# Reading a minibinder's interface with a MepB family protein

The starting design is an 85-residue helical minibinder that lays its first helix across strands and loops of its target, a MepB family protein from the Chryseobacterium group.

Target: MKIEILNRLEKEVFEKIGYKISDLEQDNECEEYLGYNFRVKDFNIKFRKAKVTPKKVGQFVTLWKRNPQGETEAFNTNDDFDFYIIASESENRFGIFLFPKLALVKNKILSTENAEGKRGFRLYPVWDLPTNKQAEKTKLWQSEFFVNFADSKDKILNQINRIFDFK

Starting binder: DEDDEEDEVLARYAIAFQIARQENGNRQEAALQVARALKRQVLNARTPRERRIYQGALESFVELAISFGGDPDLERQAREILAEQ

Computed backbone of the complex, before any changes:
Amino acid sequence: MKIEILNRLEKEVFEKIGYKISDLEQDNECEEYLGYNFRVKDFNIKFRKAKVTPKKVGQFVTLWKRNPQGETEAFNTNDDFDFYIIASESENRFGIFLFPKLALVKNKILSTENAEGKRGFRLYPVWDLPTNKQAEKTKLWQSEFFVNFADSKDKILNQINRIFDFK
Amino acid sequence: DEDDEEDEVLARYAIAFQIARQENGNRQEAALQVARALKRQVLNARTPRERRIYQGALESFVELAISFGGDPDLERQAREILAEQ
């Protein structure tokens, strides 16, 4: 069975810039967030679908792995991936966050030598309007990497290409 | 900061839910297991801030347990967890 969100991304975005999803593997430990790993444009992608949180503005996602002792931990800067893609859906609205690894490091999502990252974090797609200062800062940096599927196809593709060129 | 603390609590219990579901294969029972653990944290909270954070997570997992449906007795148990003093 194919995953409908991934089919949508492939058909509406990746194929239009000359790429396909390849090496698709389910991440069994992140099933509740539709965890998959795949390649596109020679990039390694960790894919999730965020969940709406009913009592608090925004959505939530987990991304984590197990260490050799079986304990859960955040992904780190040395793990073999280039981007997170986090799908965000609410009622009739859909978009994705395309986070390059460096943005995840800068914003303390990934573990580094000196600091533990986050096994889960909150997301603010364009339609979620937080009112406190910390959430507004979070939305600000996340919005640089958000692709709103209500935009025109040209705008979507330009944003995707811009983010893929991000170092 | 309170948002970072809330995110860490929510991540911890979201992971616990995923593990519990994998172990027993029943999402409603896994959500209830997590809700019961969160209730203990609410009752044991030492500050109003801690209580607020755990209460928010508890409400999320009770709603999750109810949303899966299927078993009216498990739905009743979820509602009882919220009401417990």
């Amino acid at each position: 069975m194919k995953i409908e969100i991934l089919n949508r991304l492939e058909k509406e975005v990746f194929e239009k810039i000359g790429y396909k999803i390849s090496d698709l593997e389910q991440d069994n430990e992140c099933e509740e967030y539709l965890g998959y790993n795949f390649r596109v444009k020679d990039f390694n992608i960790k894919f999730r679908k965020a969940k709406v949180t009913p009592k608090k503005v925004g959505q939530f996602v987990t991304l984590w792995k197990r260490n050799p002792q079986g304990e859960t931990e955040a992904f780190n800067t040395n793990d073999d991936f280039d981007f997170y893609i986090i799908a965000s859906e609410s009622e009739n609205r859909f978009g994705i966050f395309l986070f390059p690894k460096l943005a995840l490091v800068k914003n303390k999502i990934l573990s580094t030598e000196n600091a533990e990252g986050k096994r889960g974090f909150r997301l603010y797609p364009v339609w979620d309007l937080p009112t406190n200062k910390q959430a507004e800062k979070t939305k600000l940096w996340q919005s640089e990497f958000f692709v709103n599927f209500a935009d025109s196809k040209d705008k979507i593709l330009n944003q995707i290409n811009r983010i893929f060129d991000f170092k | 900061d309170e948002d970072d603390e809330e995110d860490e609590v929510l991540a911890r219990y979201a992971i616990a839910f995923q593990i519990a579901r994998q172990e027993n294969g029943n999402r409603q029972e896994a959500a209830l297991q997590v809700a019961r653990a969160l209730k203990r944290q609410v009752l044991n909270a030492r500050t109003p801030r801690e209580r607020r954070i755990y209460q928010g997570a508890l409400e999320s997992f009770v709603e999750l347990a109810i949303s899966f449906g299927g078993d009216p007795d498990l739905e009743r148990q979820a509602r009882e967890i919220l009401a417990e003093q």

Helix 1 brings acidic residues to the target's K56, K118 and R119, nonpolar residues to its F60 and W64, and an arginine to its E31 and E32. All structures and binding effects here are computed, not measured.

Each round makes swaps in the binder and compares the result with the baseline, the best design so far.

## A11F and E63I

Problem: A11 rests against target F60 and G120, while E63 grazes target P54 and K55. Do these swaps help or harm predicted binding?

Solution: They harm it. F11 additionally reaches target F121 and R122, while I63 makes no lasting contact. The ring may crowd the helix, though either swap could be responsible.

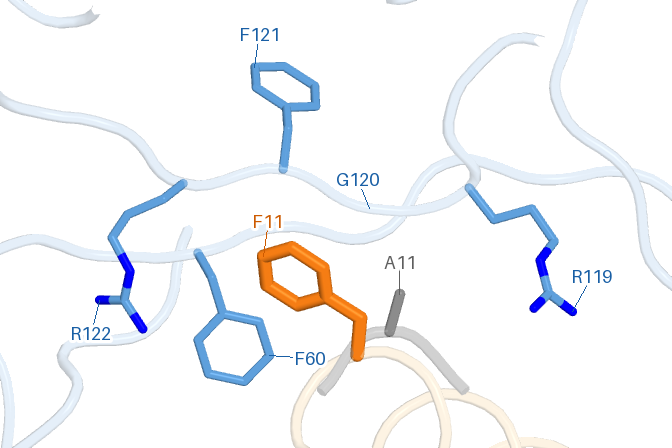
A11F beside target F60, G120 and R122, with the old side chain gray, the new one orange and target residues blue. These views use one predicted model apiece and draw its polar contacts as dashes; the text counts only contacts that most of the models share.

## E8Q and Q18H

Problem: E8 forms a salt bridge with target R119. Q18 touches target E32 and Y33 and hydrogen-bonds to T62. Might the variant be expected to bind more poorly?

Solution: No, binding should be similar. Q8 hydrogen-bonds to the target's G120 backbone, and H18 to its E29 and E32, perhaps offsetting what is lost.

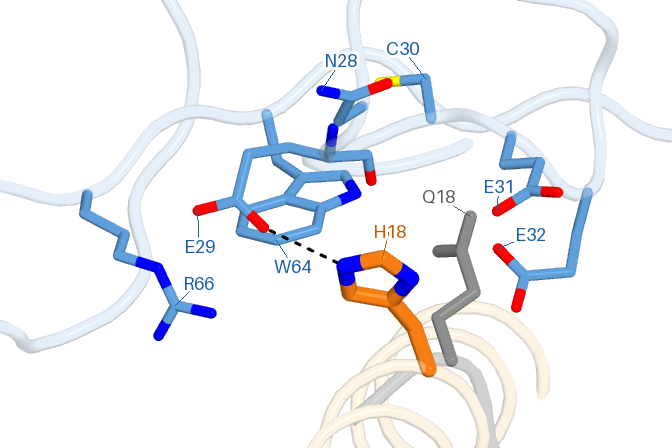
Q18H near target E29, E32 and W64.

## E59W

Problem: E59, on helix 3, only brushes target K55. Does tryptophan hurt or help in the model?

Solution: Neither. W59 lies against that lysine without evident benefit, so the baseline stays.

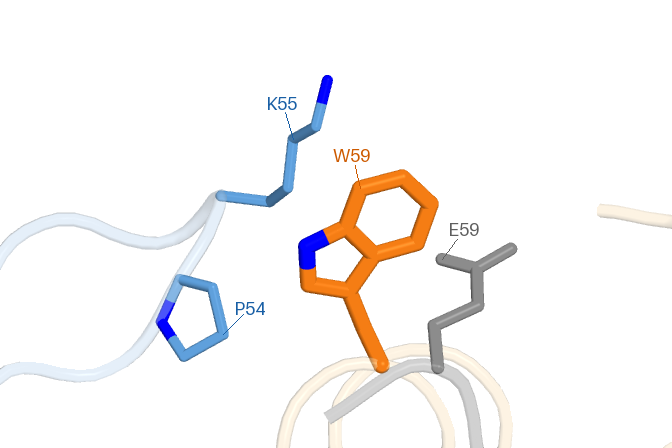
E59W near target P54 and K55.

## I15A

Problem: I15 leans on target W64 and R119. How would you characterise the predicted outcome?

Solution: Impaired binding. A15 touches target W64 and T72 but leaves R119. Its methyl group may bury too little surface in this setting.

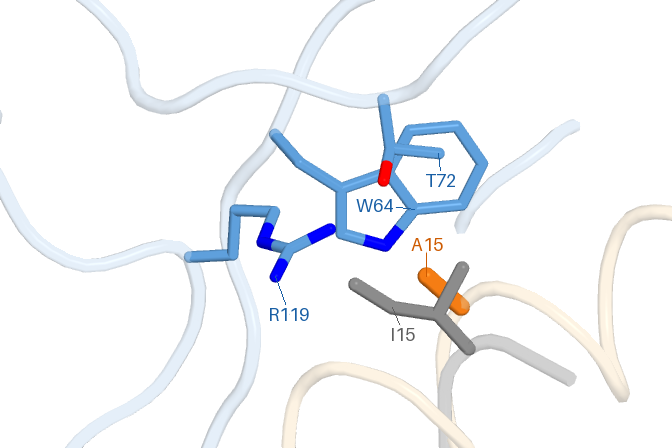
I15A among target W64, T72 and R119.

## Q22R and E63D

Problem: Q22 skims target N28 and E29, and E63 skims target P54 and K55. Is the pair predicted to help or harm?

Solution: It helps, and both swaps enter the baseline. R22 meets target E29 and hydrogen-bonds to the N28 backbone, while D63 forms a salt bridge with target K55. Both suit the local charge, though their effects cannot be separated.

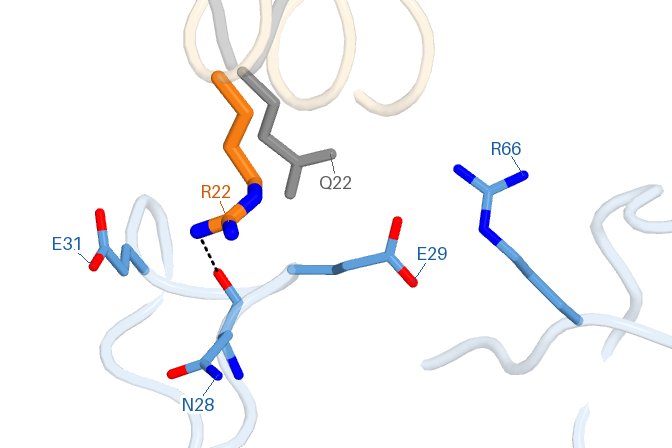
Q22R near target N28 and E29.

## D7Y and L10D

Problem: D7 and L10 both touch target F60, and D7 also pairs with target R122. Should we expect poorer binding?

Solution: Yes. Y7 moves toward target K118, while D10 takes up salt bridges with target K56 and R122. These may not repay the cost of replacing leucine with a charge beside an aromatic ring.

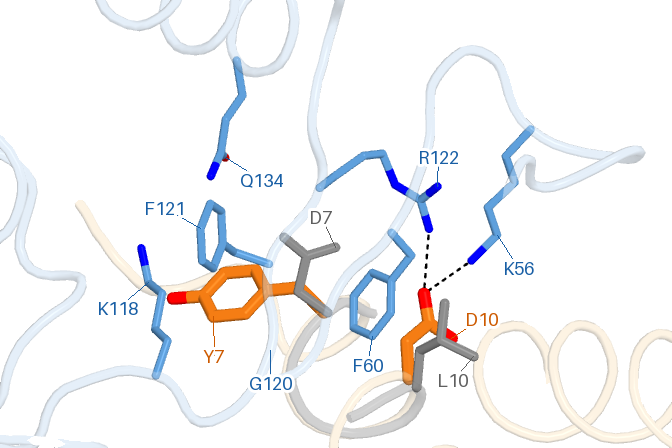
D7Y and L10D near target K56, F60, K118 and R122.

## D3L and I15K

Problem: D3 pairs with target K56 and touches Q134. I15 sits against target T62, W64 and R119. Do the swaps hurt or help predicted binding?

Solution: They hurt greatly, leaving no reliable placement from which to read contacts. Burying lysine near target R119 is a plausible cause, but removing D3's charge may contribute.

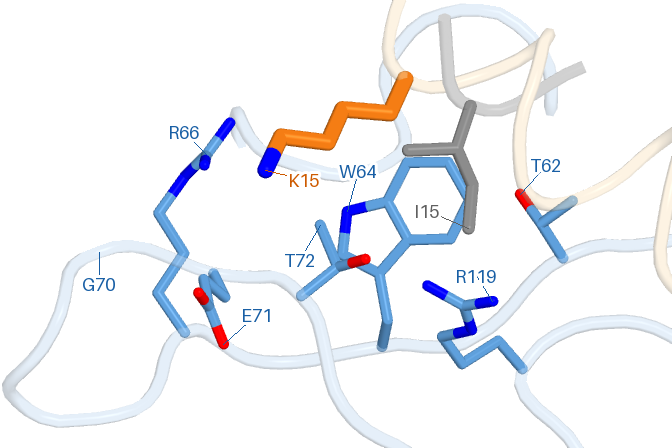
I15K with target T62, W64 and R119.

## D4E and I15V

Problem: D4 forms a salt bridge with target K118, and I15 contacts target T62, W64 and R119. What outcome would you predict?

Solution: Improved binding is predicted, and both swaps are carried forward. E4 keeps the salt bridge, and V15 settles against target W64 and T72. Valine may fit more comfortably while staying nonpolar, although E4 could share the credit.

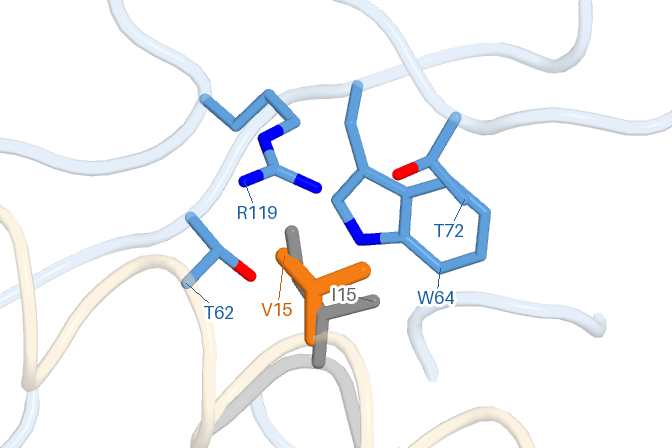
I15V among target T62, W64, T72 and R119.

## F17N and Q18N

Problem: F17 lies against target E32. Q18 touches target E32, Y33 and W64 and hydrogen-bonds to T62. Does this pair help or harm?

Solution: It harms predicted binding severely, and the binder shifts. N17 scarcely reaches target E32, while N18 trades target T62 for hydrogen bonds to R66 and the E29 backbone. The shorter side chains probably cannot hold the original arrangement.

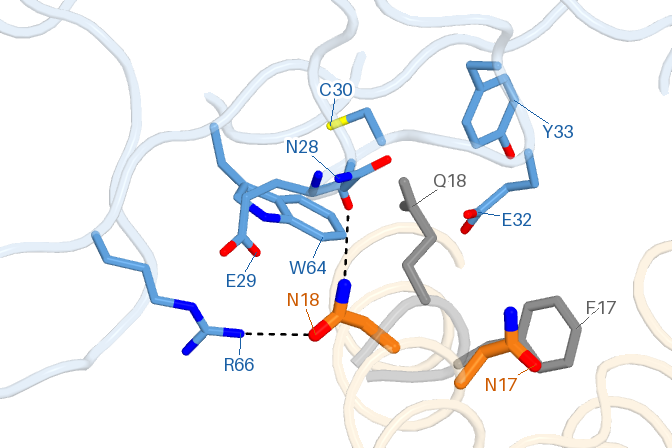
F17N and Q18N near target E29, E32, W64 and R66.

## A14V

Problem: A14 falls just short of firm contact with target Y33 and T62. Might valine be expected to weaken binding?

Solution: No, it should bind better, and V14 joins the baseline. It rests against both residues, probably filling a gap that alanine leaves open. This gain belongs to a single swap.

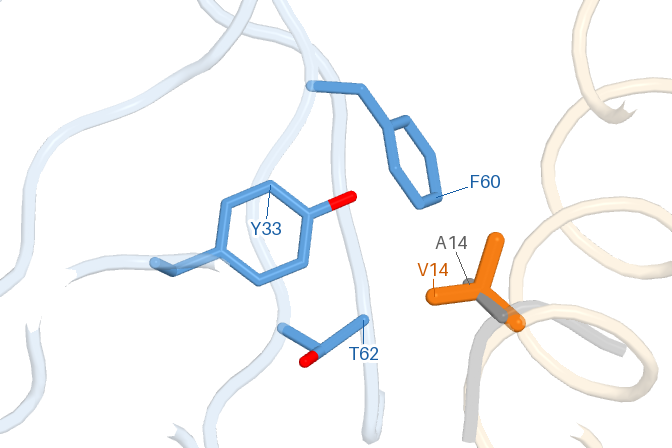
A14V beside target Y33, F60 and T62.

## D7P and E59D

Problem: D7 touches target F60 and forms salt bridges with K56 and R122. E59 lies along target K55. Do the swaps hurt or help?

Solution: They hurt predicted binding badly. Both new residues only graze the target. Proline removes the salt bridges and may distort helix 1, making it the likelier cause.

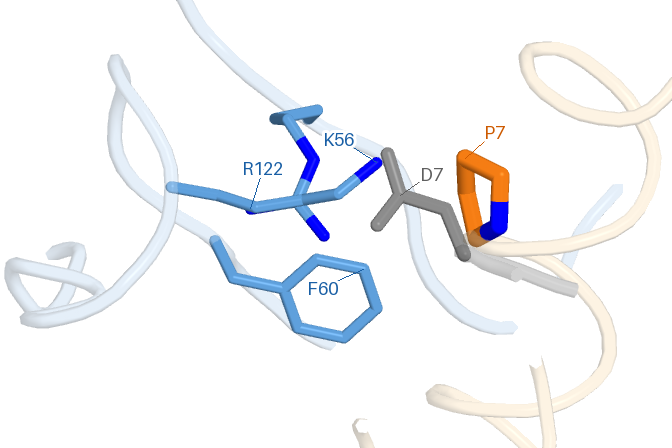
D7P near target K56, F60 and R122.

## A11Q

Problem: A11 nestles against target F60 and G120. How would you describe modelled binding with glutamine here?

Solution: Impaired, even though Q11 keeps those contacts and hydrogen-bonds to the target backbone at R119 and G120. Together with the phenylalanine round, this suggests a spot that prefers a small side chain.

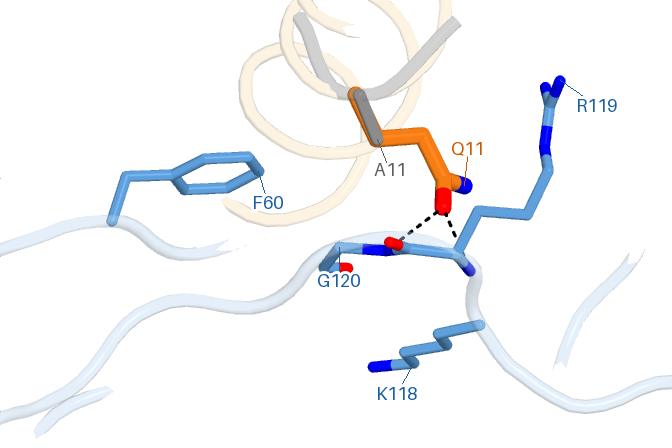
A11Q beside target F60, R119 and G120.

## D3H and V14I

Problem: D3 hydrogen-bonds to target N132 and, through a backbone contact, K56. V14 touches target Y33 and T62. Is help or harm predicted?

Solution: Neither, really, so the baseline stands. H3 keeps target K56 but loses N132, and I14 extends to target F60. Both changes may be tolerated, or they may cancel.

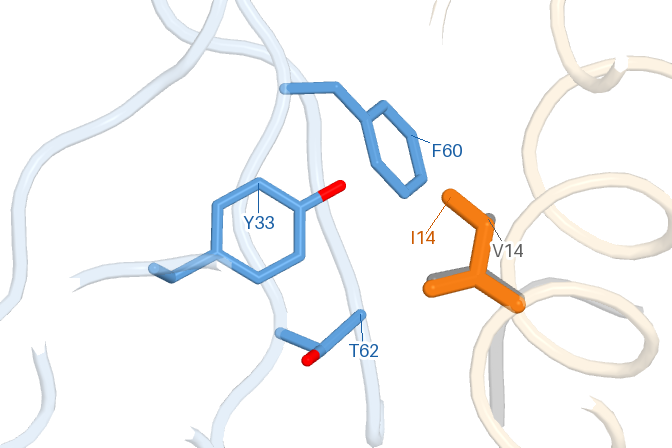
V14I beside target Y33, F60 and T62.

## V15A and F68W

Problem: V15 contacts target T62, W64 and T72. F68, on helix 3, contacts target E32, Y33 and K51. Is poorer binding expected?

Solution: No, it should be similar, and neither swap is kept. A15 loses target T62, while W68 leaves target K51 and hydrogen-bonds to the E32 backbone. Alanine's earlier cost does not appear, perhaps because W68 or the updated baseline compensates.

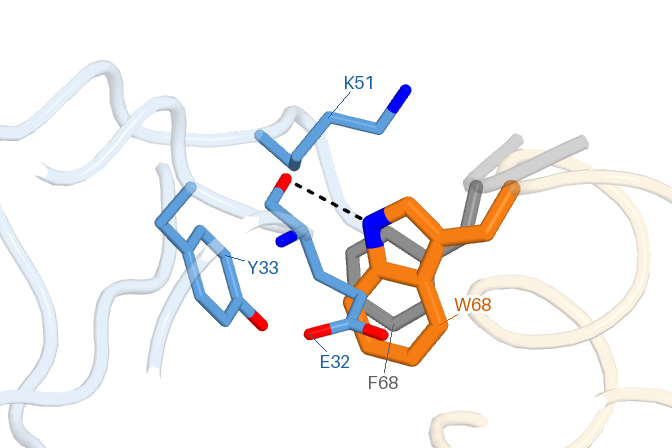
F68W near target E32, Y33 and K51.

## E6L and R12N

Problem: E6 forms a salt bridge with target K56, and R12 brushes target R119. Do these swaps hurt or help in the prediction?

Solution: They hurt. N12 hydrogen-bonds to target R119, but L6 almost loses touch with target K56. Giving up a polar partner for that lysine may outweigh the new bond.

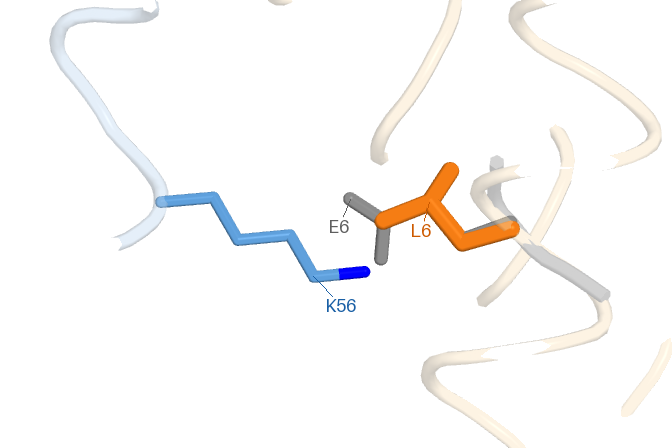
E6L near target K56.

## E6Q and L64F

Problem: E6 pairs with target K56, while the binder's L64 rests against target K51 and T53. What is the predicted outcome?

Solution: Essentially unchanged binding, so the baseline remains. Q6 hydrogen-bonds to target K56, and F64 touches target E32, Y33 and K51. A neutral polar partner may be enough for the lysine, unless F64 masks a loss.

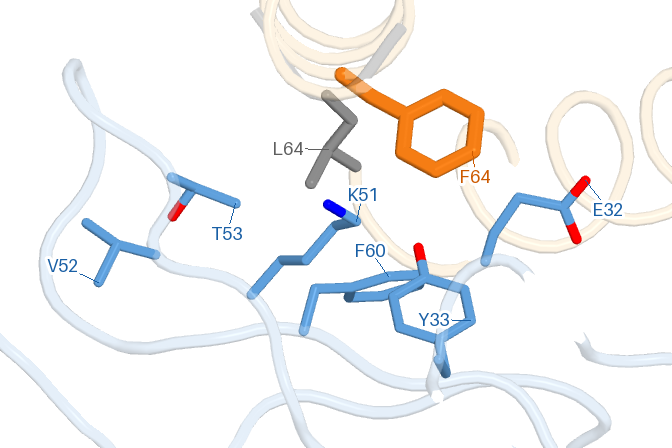
L64F among target E32, Y33, K51 and T53.

## What this target wants

The best design carries D4E, A14V, I15V, Q22R and E63D, and is predicted to bind far better than the starting design.

Final binder: DEDEEEDEVLARYVVAFQIARRENGNRQEAALQVARALKRQVLNARTPRERRIYQGALESFVDLAISFGGDPDLERQAREILAEQ

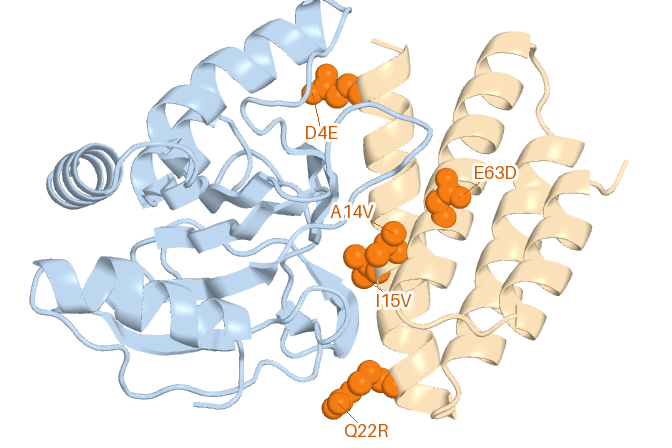
The final complex, with the target pale blue, the binder pale orange and the changed side chains as orange spheres.

The predictions favor a closely fitted nonpolar center on helix 1: leucine at 10 against target F60, alanine at 11 against target G120, valine or isoleucine at 14 against target Y33 and T62, and valine at 15 against target W64 and T72. They also favor keeping the binder's F17 and Q18 beside target E32.

Around this center, they favor complementary charge. Acids at binder positions 4, 6, 7 and 63 meet target K118, K56, R122 and K55, while arginines at 21, 22 and 27 meet the acidic target loop from E29 to E32. Helix 3 seems to tolerate larger aromatics at 59, 64 and 68, without clear gain.

The predictions disfavor enlarging position 11. Paired swaps also warn, less conclusively, against charges at 10 or 15, removing the acid at 7, leucine at 6, and shortening 17 and 18. Extra contacts alone do not ensure better predicted binding.